Scientist: The target is 5-hydroxyisourate hydrolase from Dikarya, and the binder is a 75-residue minibinder.

Target: MSQPSSASQRLETITAHMATTPAEKPPVTCHVLDTTIGRPASDIKCTLLQFPEGKLGIEATADELATGTTNQDGRVTSWSGEKLKLQDGAVYKIRFEVEEYFKRSGQETFFPFVEITFRVRSTQEHYHVPLLLAGWSYSTYRGS

Starting binder: GNISDEEIEANLEANEALLKQMSKEGYRITSIERESEKSDAYLISFETKKGEFFEIFIANKKMGEAVIELAKKYQ

Computed backbone of the complex, before any changes:
Amino acid sequence: MSQPSSASQRLETITAHMATTPAEKPPVTCHVLDTTIGRPASDIKCTLLQFPEGKLGIEATADELATGTTNQDGRVTSWSGEKLKLQDGAVYKIRFEVEEYFKRSGQETFFPFVEITFRVRSTQEHYHVPLLLAGWSYSTYRGS
Amino acid sequence: GNISDEEIEANLEANEALLKQMSKEGYRITSIERESEKSDAYLISFETKKGEFFEIFIANKKMGEAVIELAKKYQ
């Protein structure tokens, strides 16, 4: 379906995605919505990385922990490799490979990739990282 | 790439829809940052009345200025 979404339809789609959180078991999940067309953004490669303890300055390098790919609902439901183990207080980021997505969907983008950095305060909690994505803007939202 | 007027409008509509949704819970702008004085990019950070945070990054000066005005309108 290539018909442009109305503003009301786009708001309804955004609201639905913001109101739903996957009940998946991985300690981190992410979700990408293409807000310019009001649809989930599928087949985006995502990399979860961890910063070394105590190293968050400009020269800090995060280490790859796992990879995933958004499905037809725009969600990463499982991560590659060994079972994820997060650490209390540690800092992570997710790198979203958005350029290829925009290219094959016929849209343009300023972003070669997008990264969202976040801190895990407690490994007893589930962390969901939404990305509301447009070609020249993005937003992320954390529900409590 | 060049950003067309149609792309600007679509991005603004998406951001306005997000801001309207967040305004139902109530929010305040906590910061507006430019990457530099010459940068076309804005980072707008928000806090809702429930203590949740969200942010909008905009990589276009005209669009960023328009989104800031929308954010103030719905604050």
């Amino acid at each position: 379906m290539s018909q442009p979404s109305s503003a009301s339809q786009r708001l309804e789609t955004i609201t639905a995605h913001m109101a739903t959180t996957p009940a998946e078991k991985p300690p981190v999940t992410c979700h990408v919505l293409d807000t310019t067309i009001g649809r989930p953004a599928s087949d985006i490669k995502c990399t979860l990385l961890q910063f070394p303890e105590g190293k968050l300055g400009i020269e800090a390098t995060a280490d790859e922990l796992a990879t995933g790919t958004t499905n037809q609902d725009g969600r990463v439901t499982s991560w590659s490799g060994e079972k994820l183990k997060l650490q209390d207080g540690a800092v992570y980021k997710i790198r979203f490979e958005v350029e290829e997505y925009f290219k094959r969907s016929g849209q343009e983008t300023f972003f070669p990739f997008v990264e969202i950095t976040f801190r895990v305060r407690s490994t007893q909690e589930h962390y969901h990282v939404p990305l509301l994505l447009a070609g020249w803007s993005y937003s992320t939202y954390r529900g409590s | 790439g060049n950003i067309s007027d149609e792309e600007i409008e679509a991005n603004l509509e998406a951001n306005e829809a997000l801001l309207k949704q967040m305004s139902k819970e109530g929010y305040r702008i906590t910061s507006i940052e430019r990457e530099s004085e010459k940068s076309d990019a804005y980072l707008i950070s928000f806090e809702t009345k429930k203590g949740e945070f969200f942010e909008i990054f905009i990589a276009n000066k005209k669009m960023g200025e328009a989104v800031i005005e929308l954010a103030k309108k719905y604050q």

Where is the site?

Colleague: It spans a target helix bearing R10, L11 and M18, a strand around S137 to Y141, and loops bearing T35, F110, F111 and W136. Changes are always to the binder, and residues numbered above 100 are always the target's. Every structure and outcome here is computed, not measured.

Scientist: If we swap in N2S+E13Q+F54L, does the binder hold on any differently?

Colleague: Not really, by prediction, so the starting design remains the baseline. Leucine covers Y141 as phenylalanine does. Binder Q13 trades a salt bridge with target R10 for contact with target A7, and S2 loses a glancing touch.

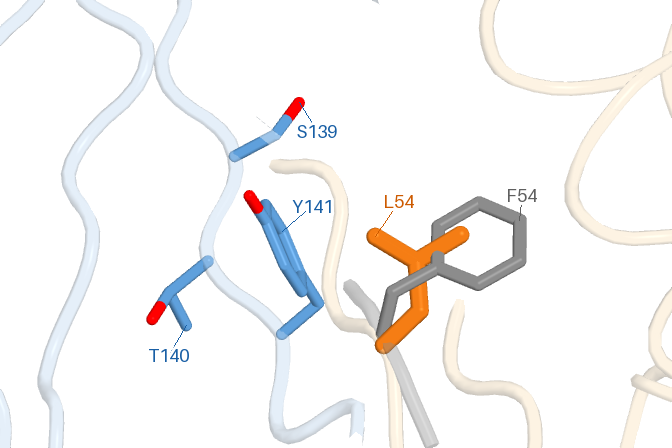
F54L beside target S139, T140 and Y141, with the old side chain gray, the new orange and target residues blue. Dashes in these pictures mark polar contacts in a single prediction; the text counts only contacts that most of the models share.

Scientist: Is it a worse binder after A17M+F57M+A59I?

Colleague: Yes, it is predicted to bind worse, with no reliable pose. In the baseline, binder A17 meets target L11, F57 lies against F111 and Y138, and A59 nestles among F110, F111 and W136. Enlarging the alanines may crowd those spots.

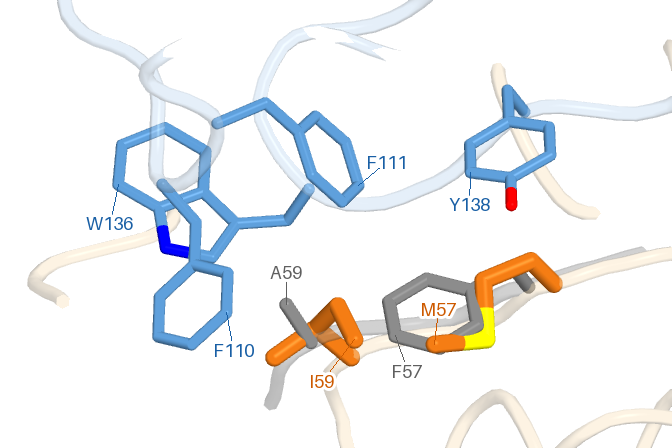
A59I and F57M with target F110, F111, W136 and Y138.

Scientist: What does I3P+F57L+M63L do to predicted affinity?

Colleague: It raises predicted affinity, giving a new baseline. Binder P3 and L63 still touch W136, while L57 keeps the packing on F111 and Y138 and the backbone hydrogen bond to Y138. These nonpolar replacements may fit the aromatic patch better, though none can be credited alone.

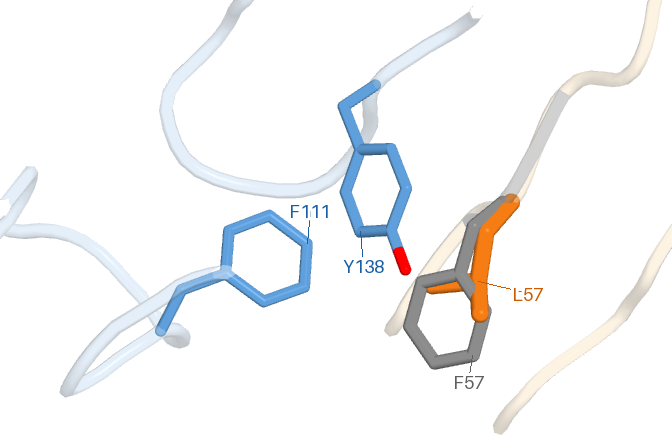
F57L with target F111 and Y138.

Scientist: Is E6F+E7I+I58Y a stronger binder?

Colleague: No, it is predicted to be far weaker, and cannot be placed reliably. Binder E6 has no steady partner, but E7 rests on W136 and I58 on S137, where tyrosine may be too large.

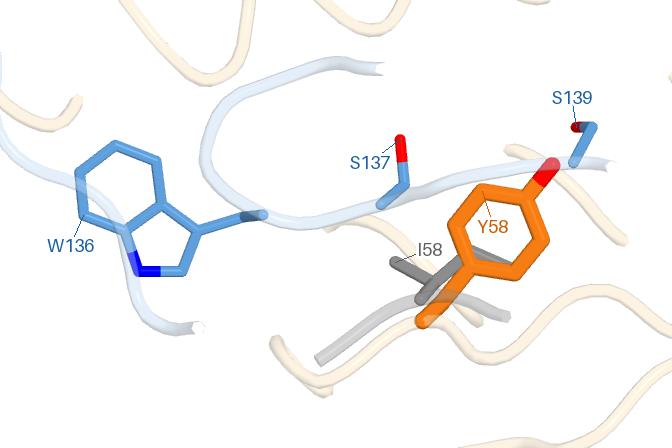
I58Y laid onto the earlier design's pose, near target W136, S137 and S139.

Scientist: Does N11T+I58N+V67T make the association less stable?

Colleague: No, the modelled association is far more stable, and this becomes the baseline. Binder N58 hydrogen-bonds to S137, where isoleucine only packed, and L57's backbone bonds to S137 too. A polar partner plausibly suits that hydroxyl, but the changes come together. Binder T11 gives up a bond to W136's backbone, and T67 makes no steady contact.

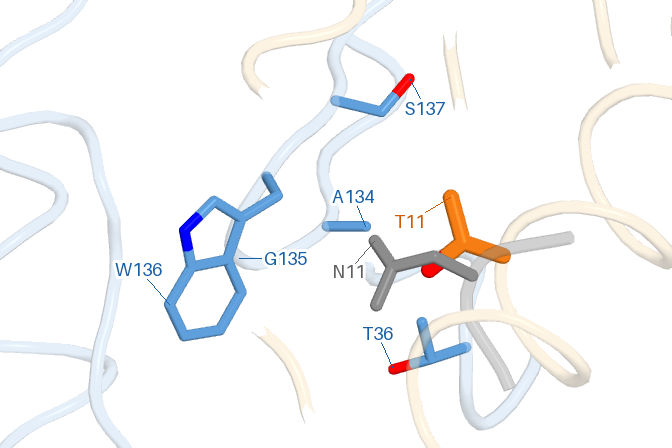
N11T with target T36, A134, G135, W136 and S137.

Scientist: Is E7L+A14S+L57W+A59S expected to bind less well than the baseline?

Colleague: Yes, it is predicted to bind much less well, with no dependable pose. The baseline's A14 sits on target T35, while E7, L57 and A59 meet the aromatic patch. Tryptophan may overfill its spot, and serine may suit nonpolar surroundings poorly.

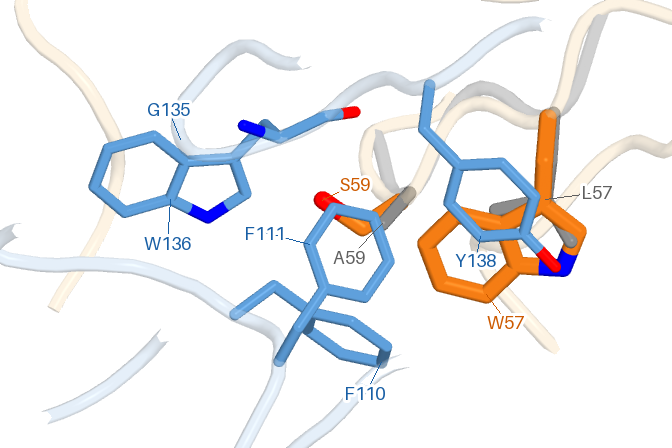
L57W and A59S laid onto the earlier design's pose, with target F110, F111, G135, W136 and Y138.

Scientist: With E52D+F53T+L57F+N60S, does the grip differ?

Colleague: Not really in the prediction, so the baseline stays. Binder F57 reproduces leucine's contacts. T53 keeps the backbone bond to R142, which needs no particular side chain, while D52 and S60 only graze the target.

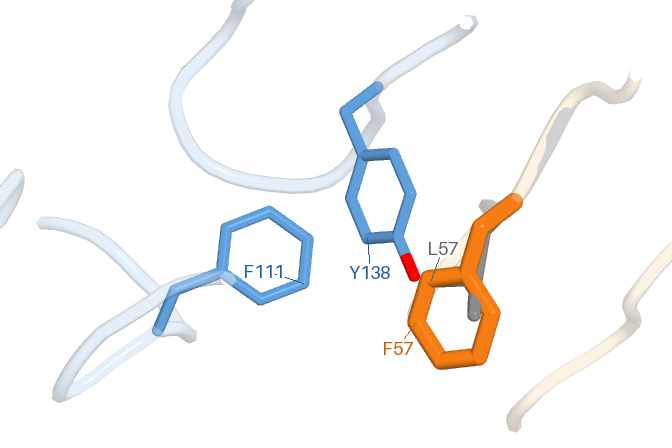
L57F with target F111 and Y138.

Scientist: Is the binder worse after E7D+F54M+E55I?

Colleague: Yes, far worse by prediction, and its placement is uncertain. In the baseline, E7 touches W136, F54 covers Y141 and E55 pairs backbones with T140. Shortening the first or reshaping the strand could disturb these contacts.

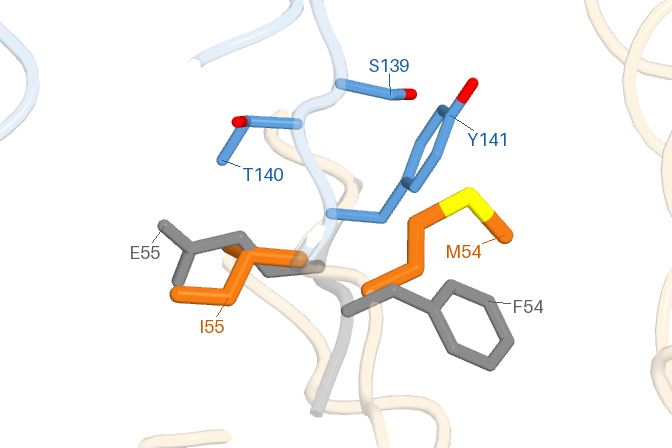
E55I and F54M with target S139, T140 and Y141.

Scientist: How does N2G+A10K+A41V+E52D affect computed affinity?

Colleague: Predicted affinity rises, and all four changes enter the baseline. Binder V41 reaches F110, and K10 lies against target R10, where neither alanine made steady contact. The added packing may outweigh the repulsion between those positive charges. G2 and D52 remain peripheral.

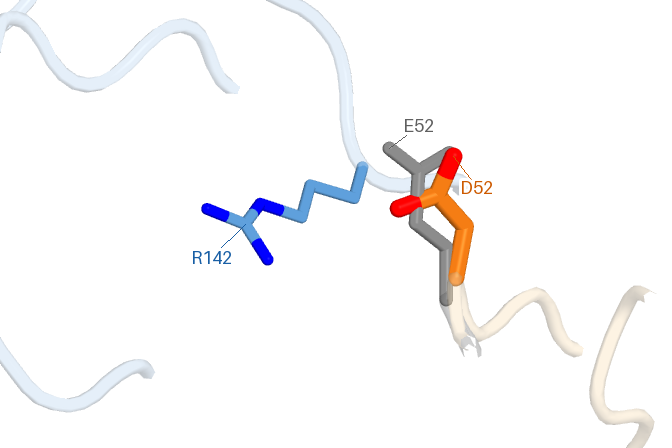
E52D near target R142, with the old binder laid onto the new pose.

Scientist: Is A17W+I56E+L57F+A59W predicted to bind more strongly?

Colleague: No, far more weakly in the model, with no trustworthy pose. An earlier candidate tolerates F57, so suspicion falls on tryptophans replacing alanines against target L11 and the aromatic patch, or on the new charge at strand position 56.

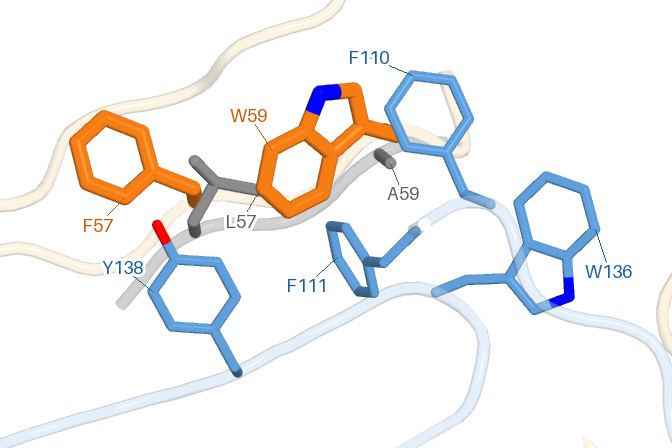
L57F and A59W laid onto the earlier design's pose, with target F110, F111, W136 and Y138.

Scientist: Does E13V+F53Y+L63F destabilize the complex?

Colleague: Yes, predicted stability falls sharply. Binder V13 cannot form the salt bridge to target R10, and binder K10 and A17 lose their contacts. Y53 still bonds to R142 and F63 still touches W136. Since E13Q also drops that bridge in a neutral candidate, its loss is probably not the whole explanation.

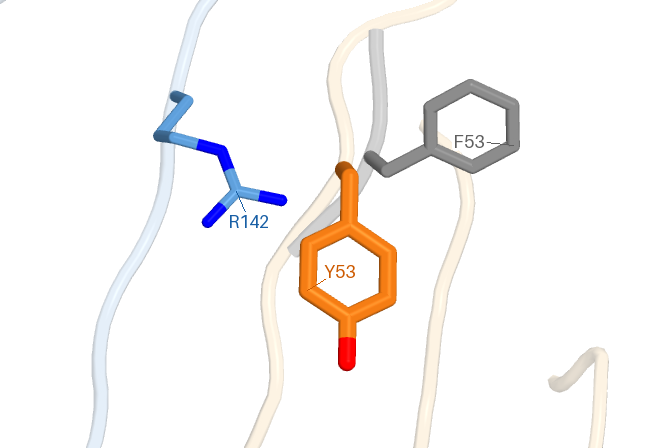
F53Y with target R142.

Scientist: Should we expect L18F+Q21K+E55F+N58D to bind less well?

Colleague: Yes, its predicted binding is much weaker, and no pose is convincing. The baseline's L18 and Q21 touch target M18, E55 pairs with T140, and N58 bonds to S137. Aspartate there adds a charge and removes a hydrogen-bond donor, which could be costly.

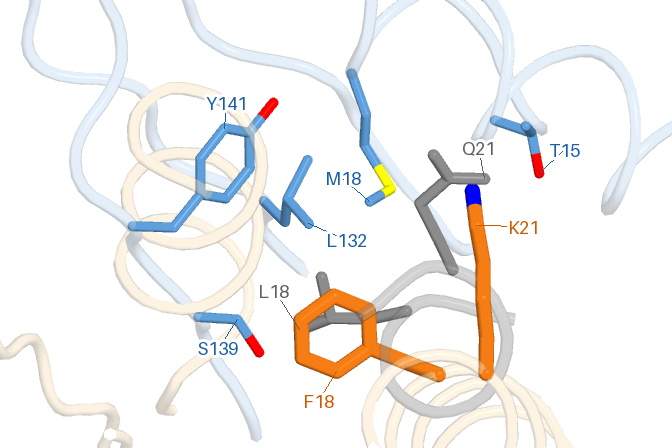
L18F and Q21K laid onto the earlier design's pose, with target T15, M18, L132, S139 and Y141.

Scientist: Does swapping in G2Q+A14E+D52N+N58H alter the hold?

Colleague: Yes, the predicted hold is much weaker. Binder E14 takes over E13's salt bridge to target R10, and A17 shifts from target L11 to A7, suggesting a displaced helix. H58 still bonds to S137 and N52 gains a bond to S144, so new contacts guarantee little.

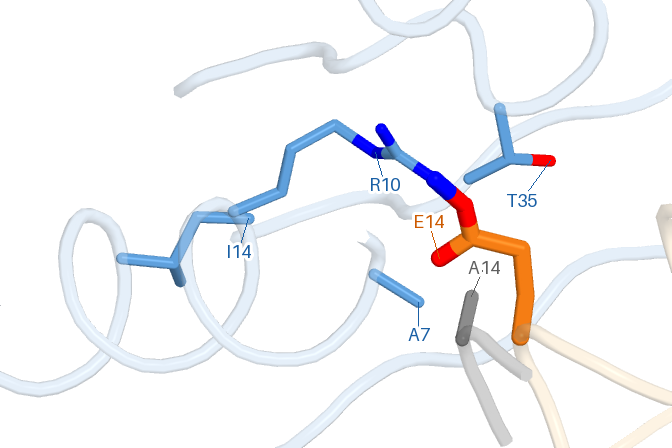
A14E with target A7, R10, I14 and T35.

Scientist: Is E7I+K10I+A17W+A59L worse than the baseline?

Colleague: Yes, it is predicted to bind far worse. Binder W17 spreads across the target helix and L59 keeps alanine's contacts, but L18 and Q21 leave target M18, and V41 leaves F110. The added bulk may push these neighbours away.

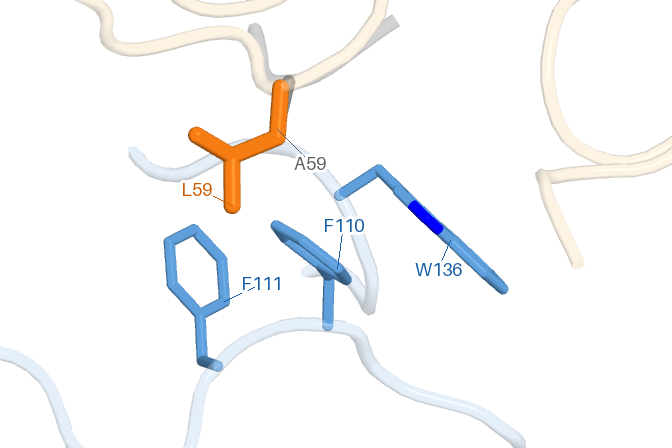
A59L with target F110, F111 and W136.

Scientist: What happens to modelled affinity with P3D+T11I+L18I?

Colleague: Predicted affinity drops. Binder I18 keeps L132 but loses target M18, perhaps because isoleucine branches nearer the backbone. Binder I11 gains packing on A134 and W136, while D3 puts a charge against W136 in place of proline's ring.

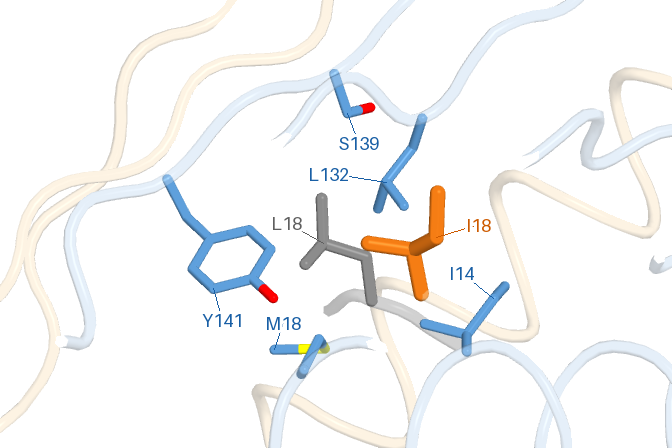
L18I with target I14, M18, L132, S139 and Y141.

Scientist: Is N15R+D52F+E55D stronger?

Colleague: No, it is predicted to be much weaker. Binder R15 gains a bond to S137, F52 reaches Y141, and D55 keeps the backbone bond to T140. The contacts don't explain this loss.

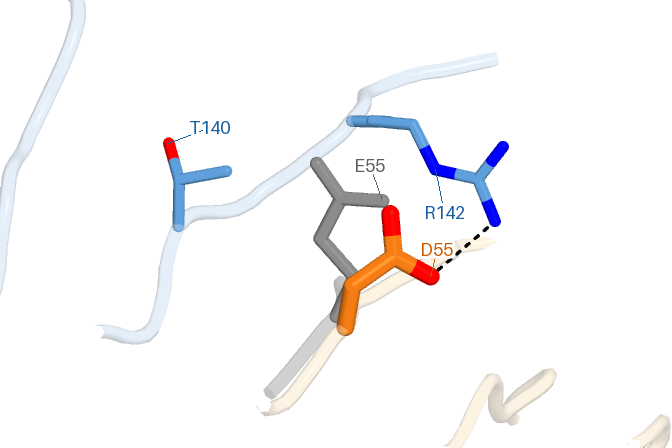
E55D with target T140 and R142.

Scientist: Does L18F+Q21K+E55K loosen the association?

Colleague: No, computed stability is about the same, and the baseline stands. Binder F18 trades target M18 for S139 and Y141, K21 loses steady contact, and K55 still pairs with T140. That points to E55F or N58D in the earlier candidate sharing L18F+Q21K.

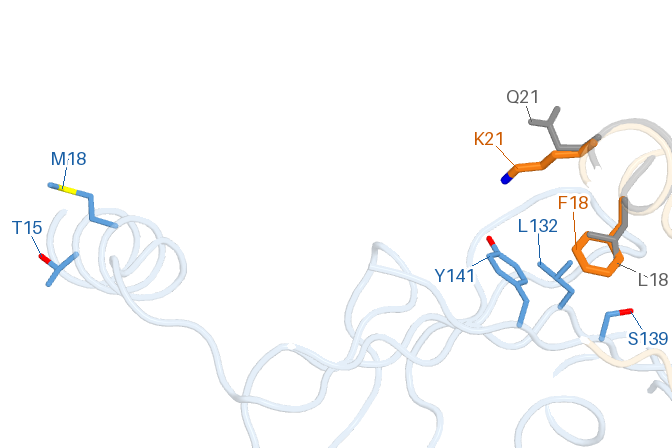
L18F and Q21K with target T15, M18, L132, S139 and Y141.

Scientist: Would you expect E13A+F53Y+A59V+L63A to bind less well?

Colleague: Yes, it is predicted to bind far less well. Shrinking to alanine removes the binder's salt bridge with target R10 and position 63's contact with W136. V59 keeps its partners, yet V41 loses F110, possibly through crowding.

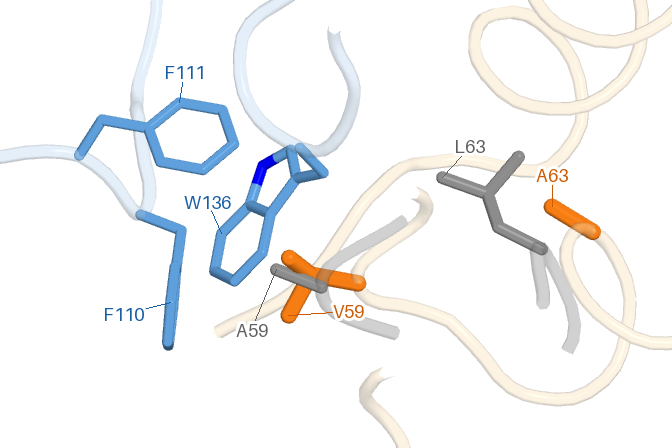
A59V and L63A with target F110, F111 and W136.

Scientist: And with G2L+Q21N+F54S, is the hold any different?

Colleague: Yes, it weakens greatly in the prediction. Binder S54 bonds to T140's backbone but offers Y141 much less nonpolar surface. The shorter N21 leaves target M18, and both K10 and E13 lose target R10.

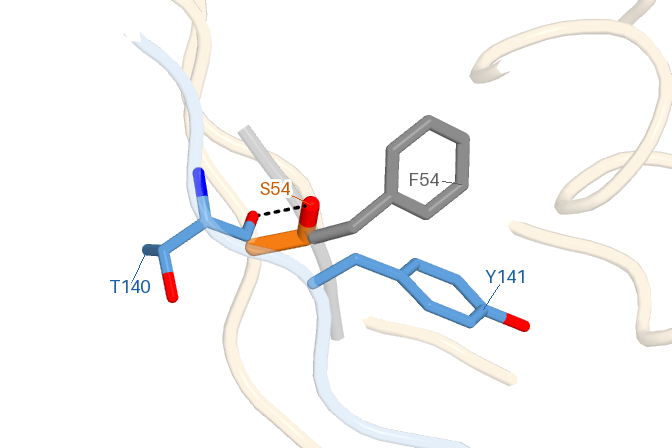
F54S with target T140 and Y141.

Scientist: Which design comes out best overall?

Colleague: The one combining I3P+F57L+M63L, N11T+I58N+V67T and N2G+A10K+A41V+E52D. It is predicted to bind far better than the start, with a confidently modelled interface.

Final binder: GGPSDEEIEKTLEANEALLKQMSKEGYRITSIERESEKSDVYLISFETKKGDFFEILNANKKLGEATIELAKKYQ

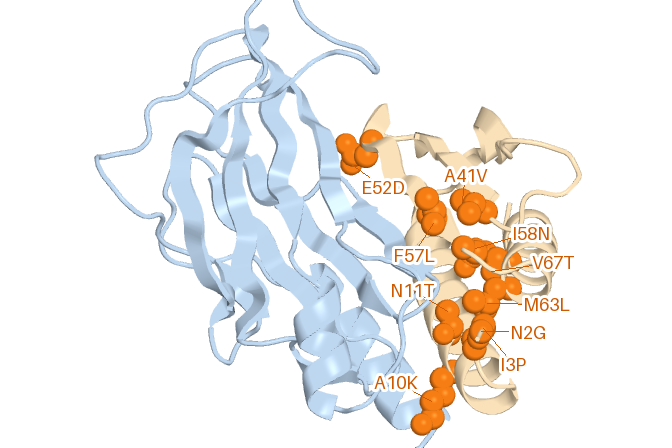
The whole final complex, with the target pale blue, the binder pale orange and side chains that differ from the start as orange spheres.

Scientist: So what does this target want?

Colleague: The predictions favor a binder strand whose backbone, at 53, 55, 57 and 59, pairs with R142, T140, Y138 and W136. They favor phenylalanine or leucine at 54 and 57, asparagine at 58 for S137, and alanine at 59, with P3, V41 and L63 around the aromatic patch. On the binder helix, they favor E7 against W136, K10 and E13 near target R10, small residues at 14 and 17, and leucine or phenylalanine at 18 against L132.

They disfavor enlarging 14, 17 or 59, putting a ring or charge at 58, and shrinking 54 or 63 to serine or alanine. Because every candidate combines changes, these single-position preferences remain inferences.